Side-chain substitutions in a nanobody directed at ClpS

The target is the ATP-dependent Clp protease adapter protein ClpS from a Nitrospirota bacterium.

Target sequence: MAAITLPDTSFETVGGFREDLAPLYNVVFHNDDATTMEFVVFILVSLYQHEIDSAVRLMYEVHSTGAAVVATLPLEVAELKKDQTHAAARSKRYPLTCTIEPA

Starting nanobody (VHH), numbered sequentially rather than by an antibody scheme: QVQLQESGGGLVQAGGSLRLSCAASGSISDSFFMGWYRQAPGKEREFVAAIFRGGIPLYADSVKGRFTISRDNAKNTVYLQMNSLKPEDTAVYYCAVVLIKDGLRIYWGQGTQVTVSS

A model of the two together, with the target as the first chain:
């Protein structure tokens, strides 16, 4: 009976089975001169489920520095949030823009 | 530079009502929002309600339909009408004002106790 080689226990042979490897993307809000601060906070609370304190601080970061990461999500969810954000803003005729980039 | 004076707290039976007031003094003409937070013993402070300068209200889910926030622009005063009170609403209620003039500034009142007995 030939000896059976034990399976390699290293993680390099198990690639592709790690659920924690799903890539994440940042949703980034960009400052503009027409979207109201109140609307930005409203979107951050209602669409992104931020607590009010977090939403106010993120809104201020967008205002003061030009941009802020407001969520980090799997690509498909990030694209859905981007589309929802733009649809909500355009329904009020606001130019609020968000983009997606790898985290 | 902004001073906040809360009033209207007290002891009330479950199902009852209270109206909280917060009068602001100082330079708050540019306030972003005025609102209410609460803190029960042994818990973190939580958001209750806010009203933006434009009059749009926001509510925590736990108080929607029971609490109503309003503002008297002439008096720089925010009101919180609390109806259908529950023992779970027992907390110290804090008024907050957020200004965005020379950076983000948050001002707090001293708090007013609301106690709801069963």
């Amino acid at each position: 009976m030939a000896a059976i080689t034990l399976p390699d226990t290293s993680f390099e042979t198990v690639g592709g089975f790690r659920e924690d490897l799903a890539p994440l993307y940042n949703v980034v809000f960009h400052n503009d001169d027409a979207t109201t601060m109140e609307f930005v906070v409203f979107i951050l609370v209602s669409l992104y489920q931020h607590e009010i304190d977090s939403a106010v601080r993120l809104m201020y970061e967008v205002h003061s520095t030009g941009a802020a990461v407001v969520a980090t999500l799997p690509l498909e969810v990030a694209e859905l949030k981007k589309d929802q954000t733009h649809a909500a803003a355009r329904s009020k005729r606001y130019p609020l823009t968000c983009t997606i980039e790898p985290a | 530079q902004v001073q906040l004076q809360e009033s209207g707290g007290g002891l009330v039976q479950a199902g009852g009502s209270l109206r909280l007031s917060c009068a602001a003094s100082g330079s708050i003409s540019d306030s972003f929002f005025m609102g209410w937070y609460r803190q029960a013993p042994g818990k973190e402070r939580e958001f209750v309600a806010a009203i933006f300068r434009g009059g749009i209200p926001l509510y925590a889910d736990s108080v929607k339909g029971r609490f109503t926030i309003s503002r008297d622009n002439a008096k720089n005063t925010v009101y919180l009408q609390m109806n259908s009170l529950k023992p779970e609403d027992t907390a110290v209620y804090y008024c907050a004002v957020v200004l965005i003039k020379d950076g983000l500034r948050i001002y707090w009142g001293q708090g007013t106790q609301v106690t709801v007995s069963s």

All structures and changes in binding described here are computational predictions, not experimental observations.

1. The first mutant introduces I100→Q into CDR3 of the starting design, which serves as the initial template. The original isoleucine lies against target M37 and Y60. The substitution is predicted to diminish binding and is not kept. The model cannot place this mutant reliably on the target, so it is unclear whether the cost comes from losing the isoleucine or from accommodating a polar amide beside two largely nonpolar side chains.

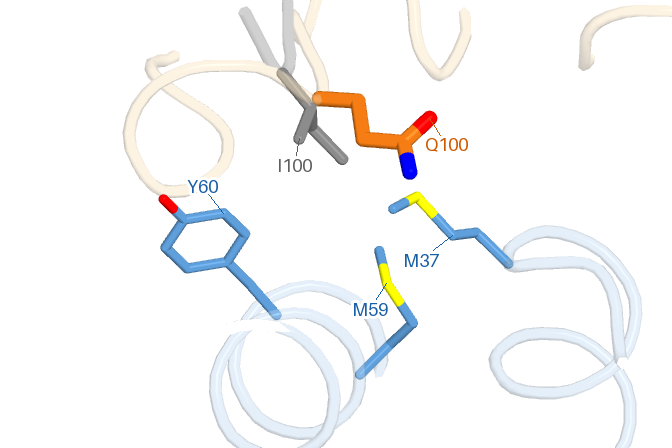
I100→Q overlaid on the template's pose near target M37, M59 and Y60, with the old side chain gray, the new one orange and target residues blue. Only one of the repeated predictions is pictured each time, with dashes for its possible hydrogen bonds; the description keeps to bonds found in a majority of the models.

2. F32→I/F52→Y alters two aromatic residues of the binder. F32 in CDR1 touches target M37, E38, V41 and M59, while F52 in CDR2 meets target E38 and V41. By the score, the mutant is inferior to the template, which stands. No dependable binding geometry emerges. A smaller, branched residue at 32 or an added hydroxyl at 52 could disturb the patch they share, but the pair does not separate these effects.

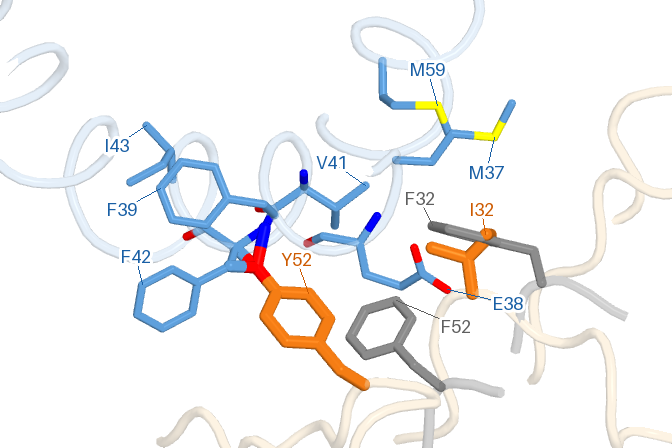
F32→I/F52→Y among target residues that include M37, E38, V41 and M59.

3. F32→V changes only the binder ring that spans target M37, E38, V41 and M59. Predicted binding is essentially unchanged, and the template keeps F32. Valine reaches only target M59, but binder F33 now meets target I52 and binder L58 meets target F42. These gains may offset the lost packing, which suggests that a large ring is dispensable at position 32.

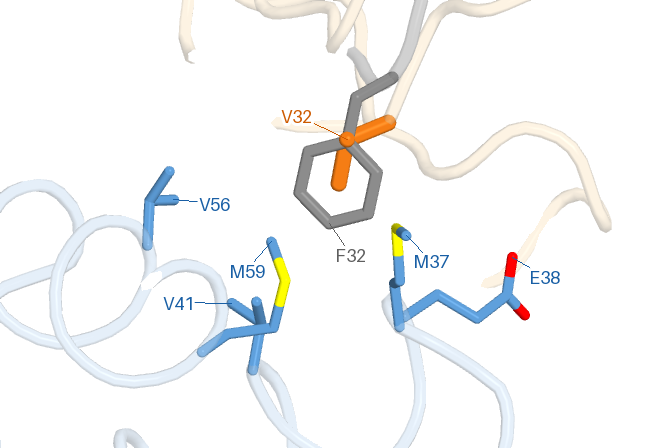
F32→V with target M37, E38, V41, V56 and M59.

4. In F33→Y/L104→S, the residues replaced are a CDR1 phenylalanine resting on target V56 and a CDR3 leucine lying across target V56, R57 and Y60. This mutant is less likely to bind, by the model, and is set aside. Its position on the target is uncertain. Serine is probably too short and polar to cover the helical surface as leucine does, although the tyrosine cannot be cleared on this evidence alone.

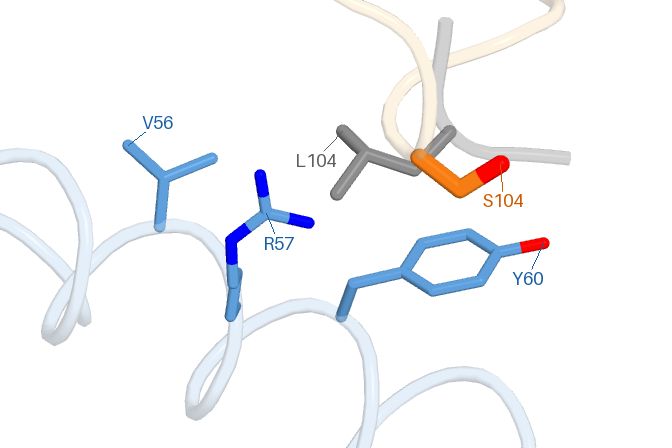
L104→S superimposed on the template's pose, with target V56, R57 and Y60.

5. F33→Y/I106→R pairs the same tyrosine with a different CDR3 substitution. In the template, F33 contacts target V56 and I106 only grazes target R57. The mutant is superior by the score and becomes the template. R106 forms a salt bridge with target D53, Y33 lies against target I52, and binder L58 gains target F42. Packing is lost between binder Y37 and target I52, and between binder I100 and target Y60. Exchanging a marginal contact for a charge pair is a plausible source of the gain, though neither substitution is tested alone. The tolerance of Y33 here also points to serine as the liability in mutant 4.

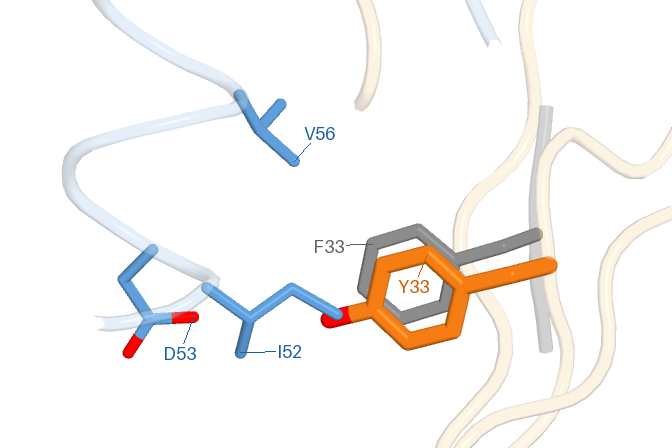
F33→Y beside target I52, D53 and V56.

6. F32→L/I56→L places leucines in CDR1 and CDR2. Binder F32 still covers target M37, E38, V41 and M59, whereas binder I56 has no persistent partner. Together the substitutions are predicted to boost binding, and both are carried forward. L32 settles against target V56, and L56 reaches target F42. Leucine branches farther from the backbone than isoleucine, which may help it meet that aromatic ring, but the benefit belongs to the pair.

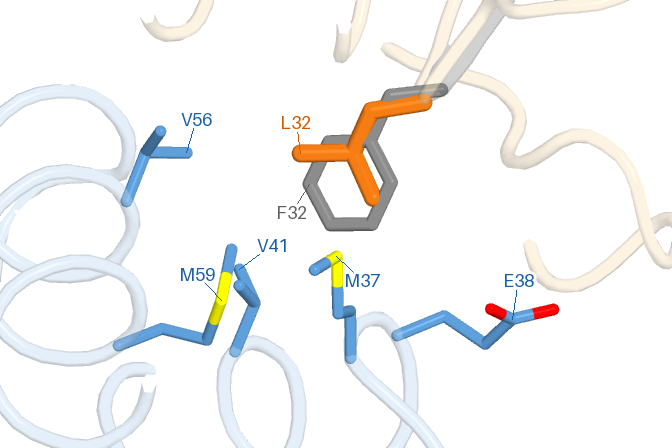
F32→L and the surrounding target residues M37, E38, V41, V56 and M59.

7. P57→I replaces a CDR2 proline that makes no lasting contact with the target. The model rates this mutant more likely to bind, making it the new template. The isoleucine does not engage the target either, yet its neighbors change partners: binder F52 adds target I52, binder L56 adds target E38, and binder L58 leaves target F42. The effect therefore seems indirect. Proline restricts the backbone, and its removal may let the loop sit more favorably.

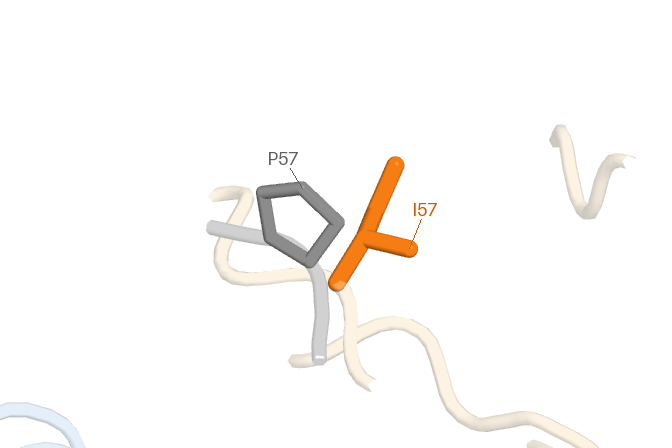
P57→I, with no target residue near enough to be shown.

8. L32→T/L104→R exchanges two binder leucines that share target V56, with L32 also touching target M59 and L104 target Y60. The result is far inferior by the score, so both leucines stay. The model finds no convincing arrangement of the complex. A hydroxyl and a charged group are probably poor partners for this largely nonpolar surface, and arginine might also be repelled by target R57. Their separate costs are unknown.

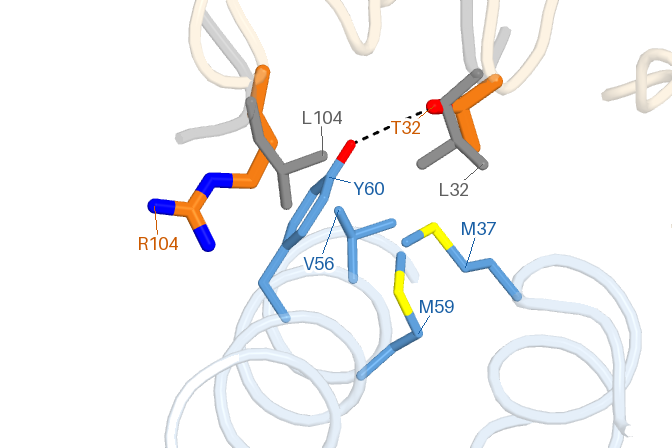
L32→T/L104→R with target M37, V56, M59 and Y60.

9. L104→G removes the binder side chain that lies on target V56 and Y60. Binding is predicted to diminish, and the template is retained. Glycine merely brushes those residues. Elsewhere, binder L32 gains target E38 and binder L58 regains target F42, while binder F52 loses target I52. This single substitution shows that the leucine matters in the model, most likely as hydrophobic cover for the target helix, a reading that also fits the mutants carrying serine or arginine here.

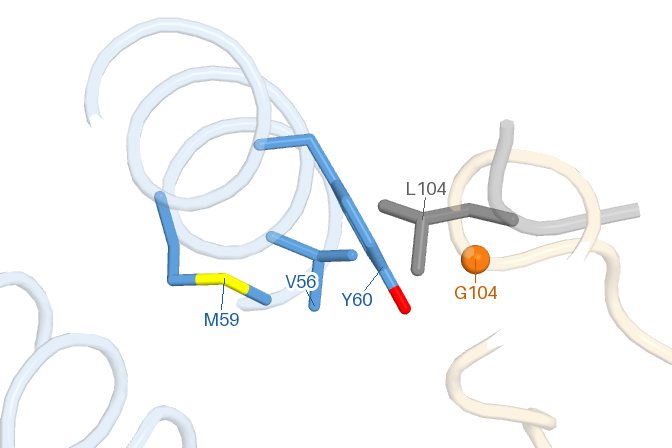
L104→G next to target V56, M59 and Y60.

10. L58→D/I100→V changes a CDR2 leucine in contact with target I52 and the CDR3 isoleucine in contact with target M37. By the model, the mutant is much less likely to bind, and neither substitution is adopted. No trustworthy pose is available to inspect. Aspartate is the stronger suspect, since burying a carboxylate against isoleucine is costly whereas valine is a conservative replacement, but this is an inference from chemistry alone.

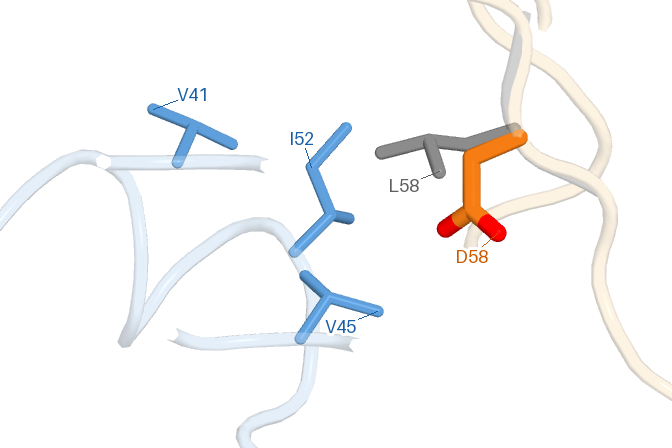
L58→D overlaid on the template's pose, with target V41, V45 and I52.

11. I100→S puts a small polar residue in place of the binder isoleucine that touches target M37. Mutant and template are about level by the score, and I100 remains. Serine makes only glancing contact with target M37 and Y60, while framework Y37 of the binder gains packing against target D53. Hydrophobic bulk at position 100 thus appears unnecessary in this template. The penalty for glutamine in mutant 1 may reflect its particular shape or the earlier background.

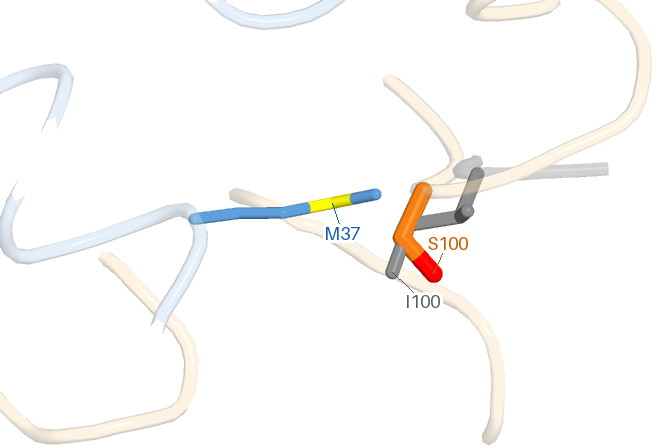
I100→S beside target M37.

12. L56→F/G103→Y introduces two aromatic rings. Binder L56 rests on target E38 and F42 and has a backbone hydrogen bond to that glutamate, while binder G103 scarcely reaches target Y60. The pair is predicted to diminish binding and is dropped. F56 spreads over target E38, F39, F42 and K92, and Y103 lies against target Y60. Binder L32 and L58 also gain packing, and binder R53 forms a salt bridge with target E38, but the backbone hydrogen bond from binder G54 to E38 disappears. That loss, or strain from replacing a loop glycine, may outweigh the broader interface; the contacts alone do not settle it.

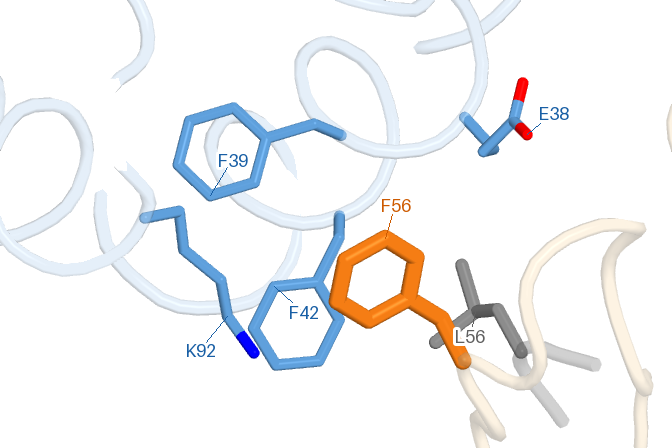
L56→F with target E38, F39, F42 and K92.

13. F52→Y, now on its own, adds a hydroxyl to the binder ring that sits among target E38, V41 and I52. Predicted binding diminishes sharply, and the template keeps its phenylalanine. The mutant has no well-defined placement on the target. The site probably lacks either room or a hydrogen-bonding partner for the hydroxyl, which could also account for the outcome of mutant 2.

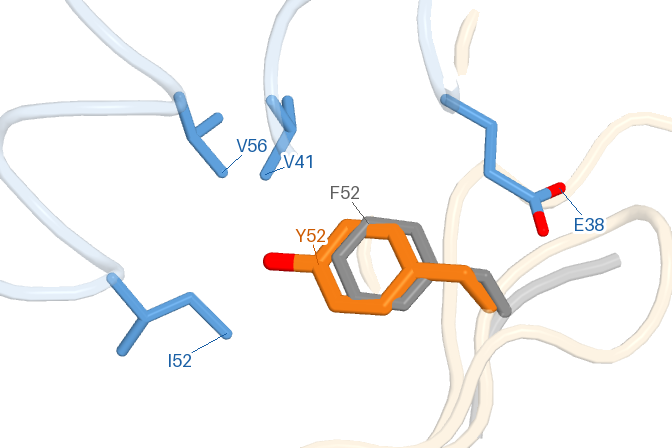
F52→Y superimposed on the template's pose, with target E38, V41, I52 and V56.

14. I100→K/G103→R brings two positive charges into CDR3, where I100 contacts target M37 and G103 lightly touches target Y60. The model finds the mutant about as likely to bind as the template, which is left unchanged. K100 preserves the contact with M37 and R103 leans on Y60, while binder L32 loses target V56. Both long side chains can presumably pack through their methylene groups while leaving their charges in solvent.

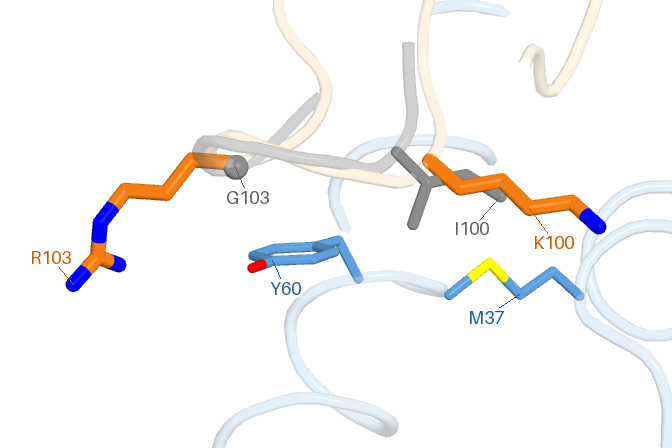
I100→K/G103→R near target M37 and Y60.

15. S31→L/L99→K alters a CDR1 residue and a CDR3 residue, neither in steady contact with the target. The mutant proves superior by the score and takes over as template. The new side chains also stay out of the interface, but binder I100 recovers its packing against target Y60, and binder G103 forms a backbone hydrogen bond to the same tyrosine. A subtle repositioning of CDR3 is a reasonable explanation, although it cannot be assigned to either substitution.

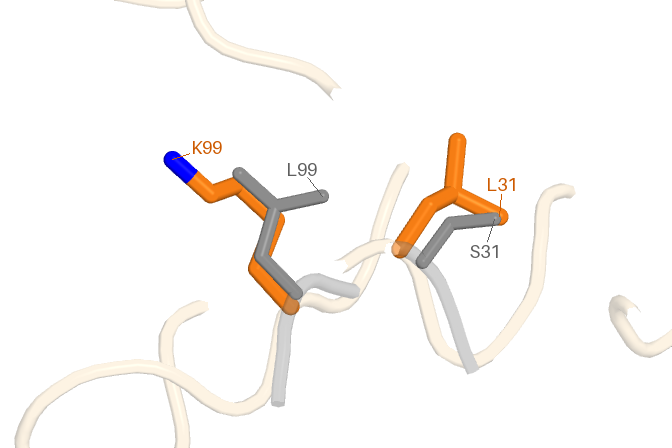
S31→L/L99→K, with no target residue close enough to appear.

16. A50→G/R53→L changes two peripheral CDR2 residues: binder A50 just reaches target I52, and binder R53 skims target E38. The mutant is less likely to bind, by the model, and the template stands. G50 has no stable contact, L53 still only skims E38, and binder Y37 gains packing against target D53. These small differences explain little. Greater backbone flexibility, or the loss of a positive charge near the glutamate, may contribute.

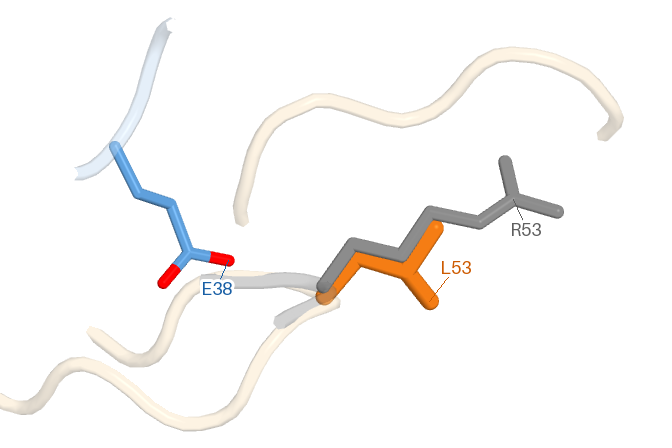
R53→L beside target E38.

The best design overall is mutant 15, which carries S31→L/F32→L/F33→Y/I56→L/P57→I/L99→K/I106→R. It is far superior to the starting nanobody by the score, and its interface is predicted with confidence.

Final sequence: QVQLQESGGGLVQAGGSLRLSCAASGSISDLLYMGWYRQAPGKEREFVAAIFRGGLILYADSVKGRFTISRDNAKNTVYLQMNSLKPEDTAVYYCAVVKIKDGLRRYWGQGTQVTVSS

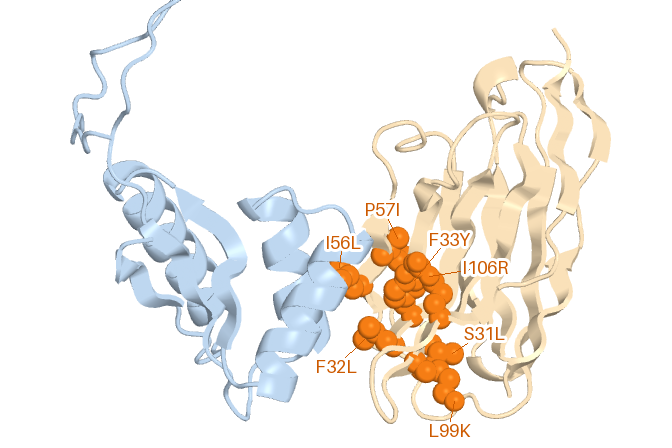
The final complex, with the target pale blue, the binder pale orange and side chains that differ from the starting design as orange spheres.

The predictions favor a binder that covers the nonpolar surface of the ClpS helices with well-fitted hydrophobic side chains. In CDR2, this means phenylalanine at 52 against target E38, V41 and I52, leucine at 56 against target E38 and F42, and leucine at 58 joining binder Y33 and F47 around target I52. Leucines at binder positions 32 and 104 cover target V56, M59 and Y60, although 32 accepts nonpolar residues of different sizes. Binder I100 meets target M37 and Y60, but this position tolerates some polar replacements.

The favored polar contacts are a salt bridge from binder R106 and a hydrogen bond from binder Y37 to target D53, together with backbone hydrogen bonds from binder G54 and L56 to target E38 and from binder G103 to target Y60. Residues outside the interface also count, with isoleucine preferred to proline at binder position 57 and L31 with K99 favored as a pair. The model disfavors tyrosine at 52 and removal of the leucine side chain at 104. Less directly, the paired substitutions argue against polar or charged residues at binder positions 58 and 104, and against adding aromatic bulk at 56 and 103 together, even though it enlarges the predicted contact surface.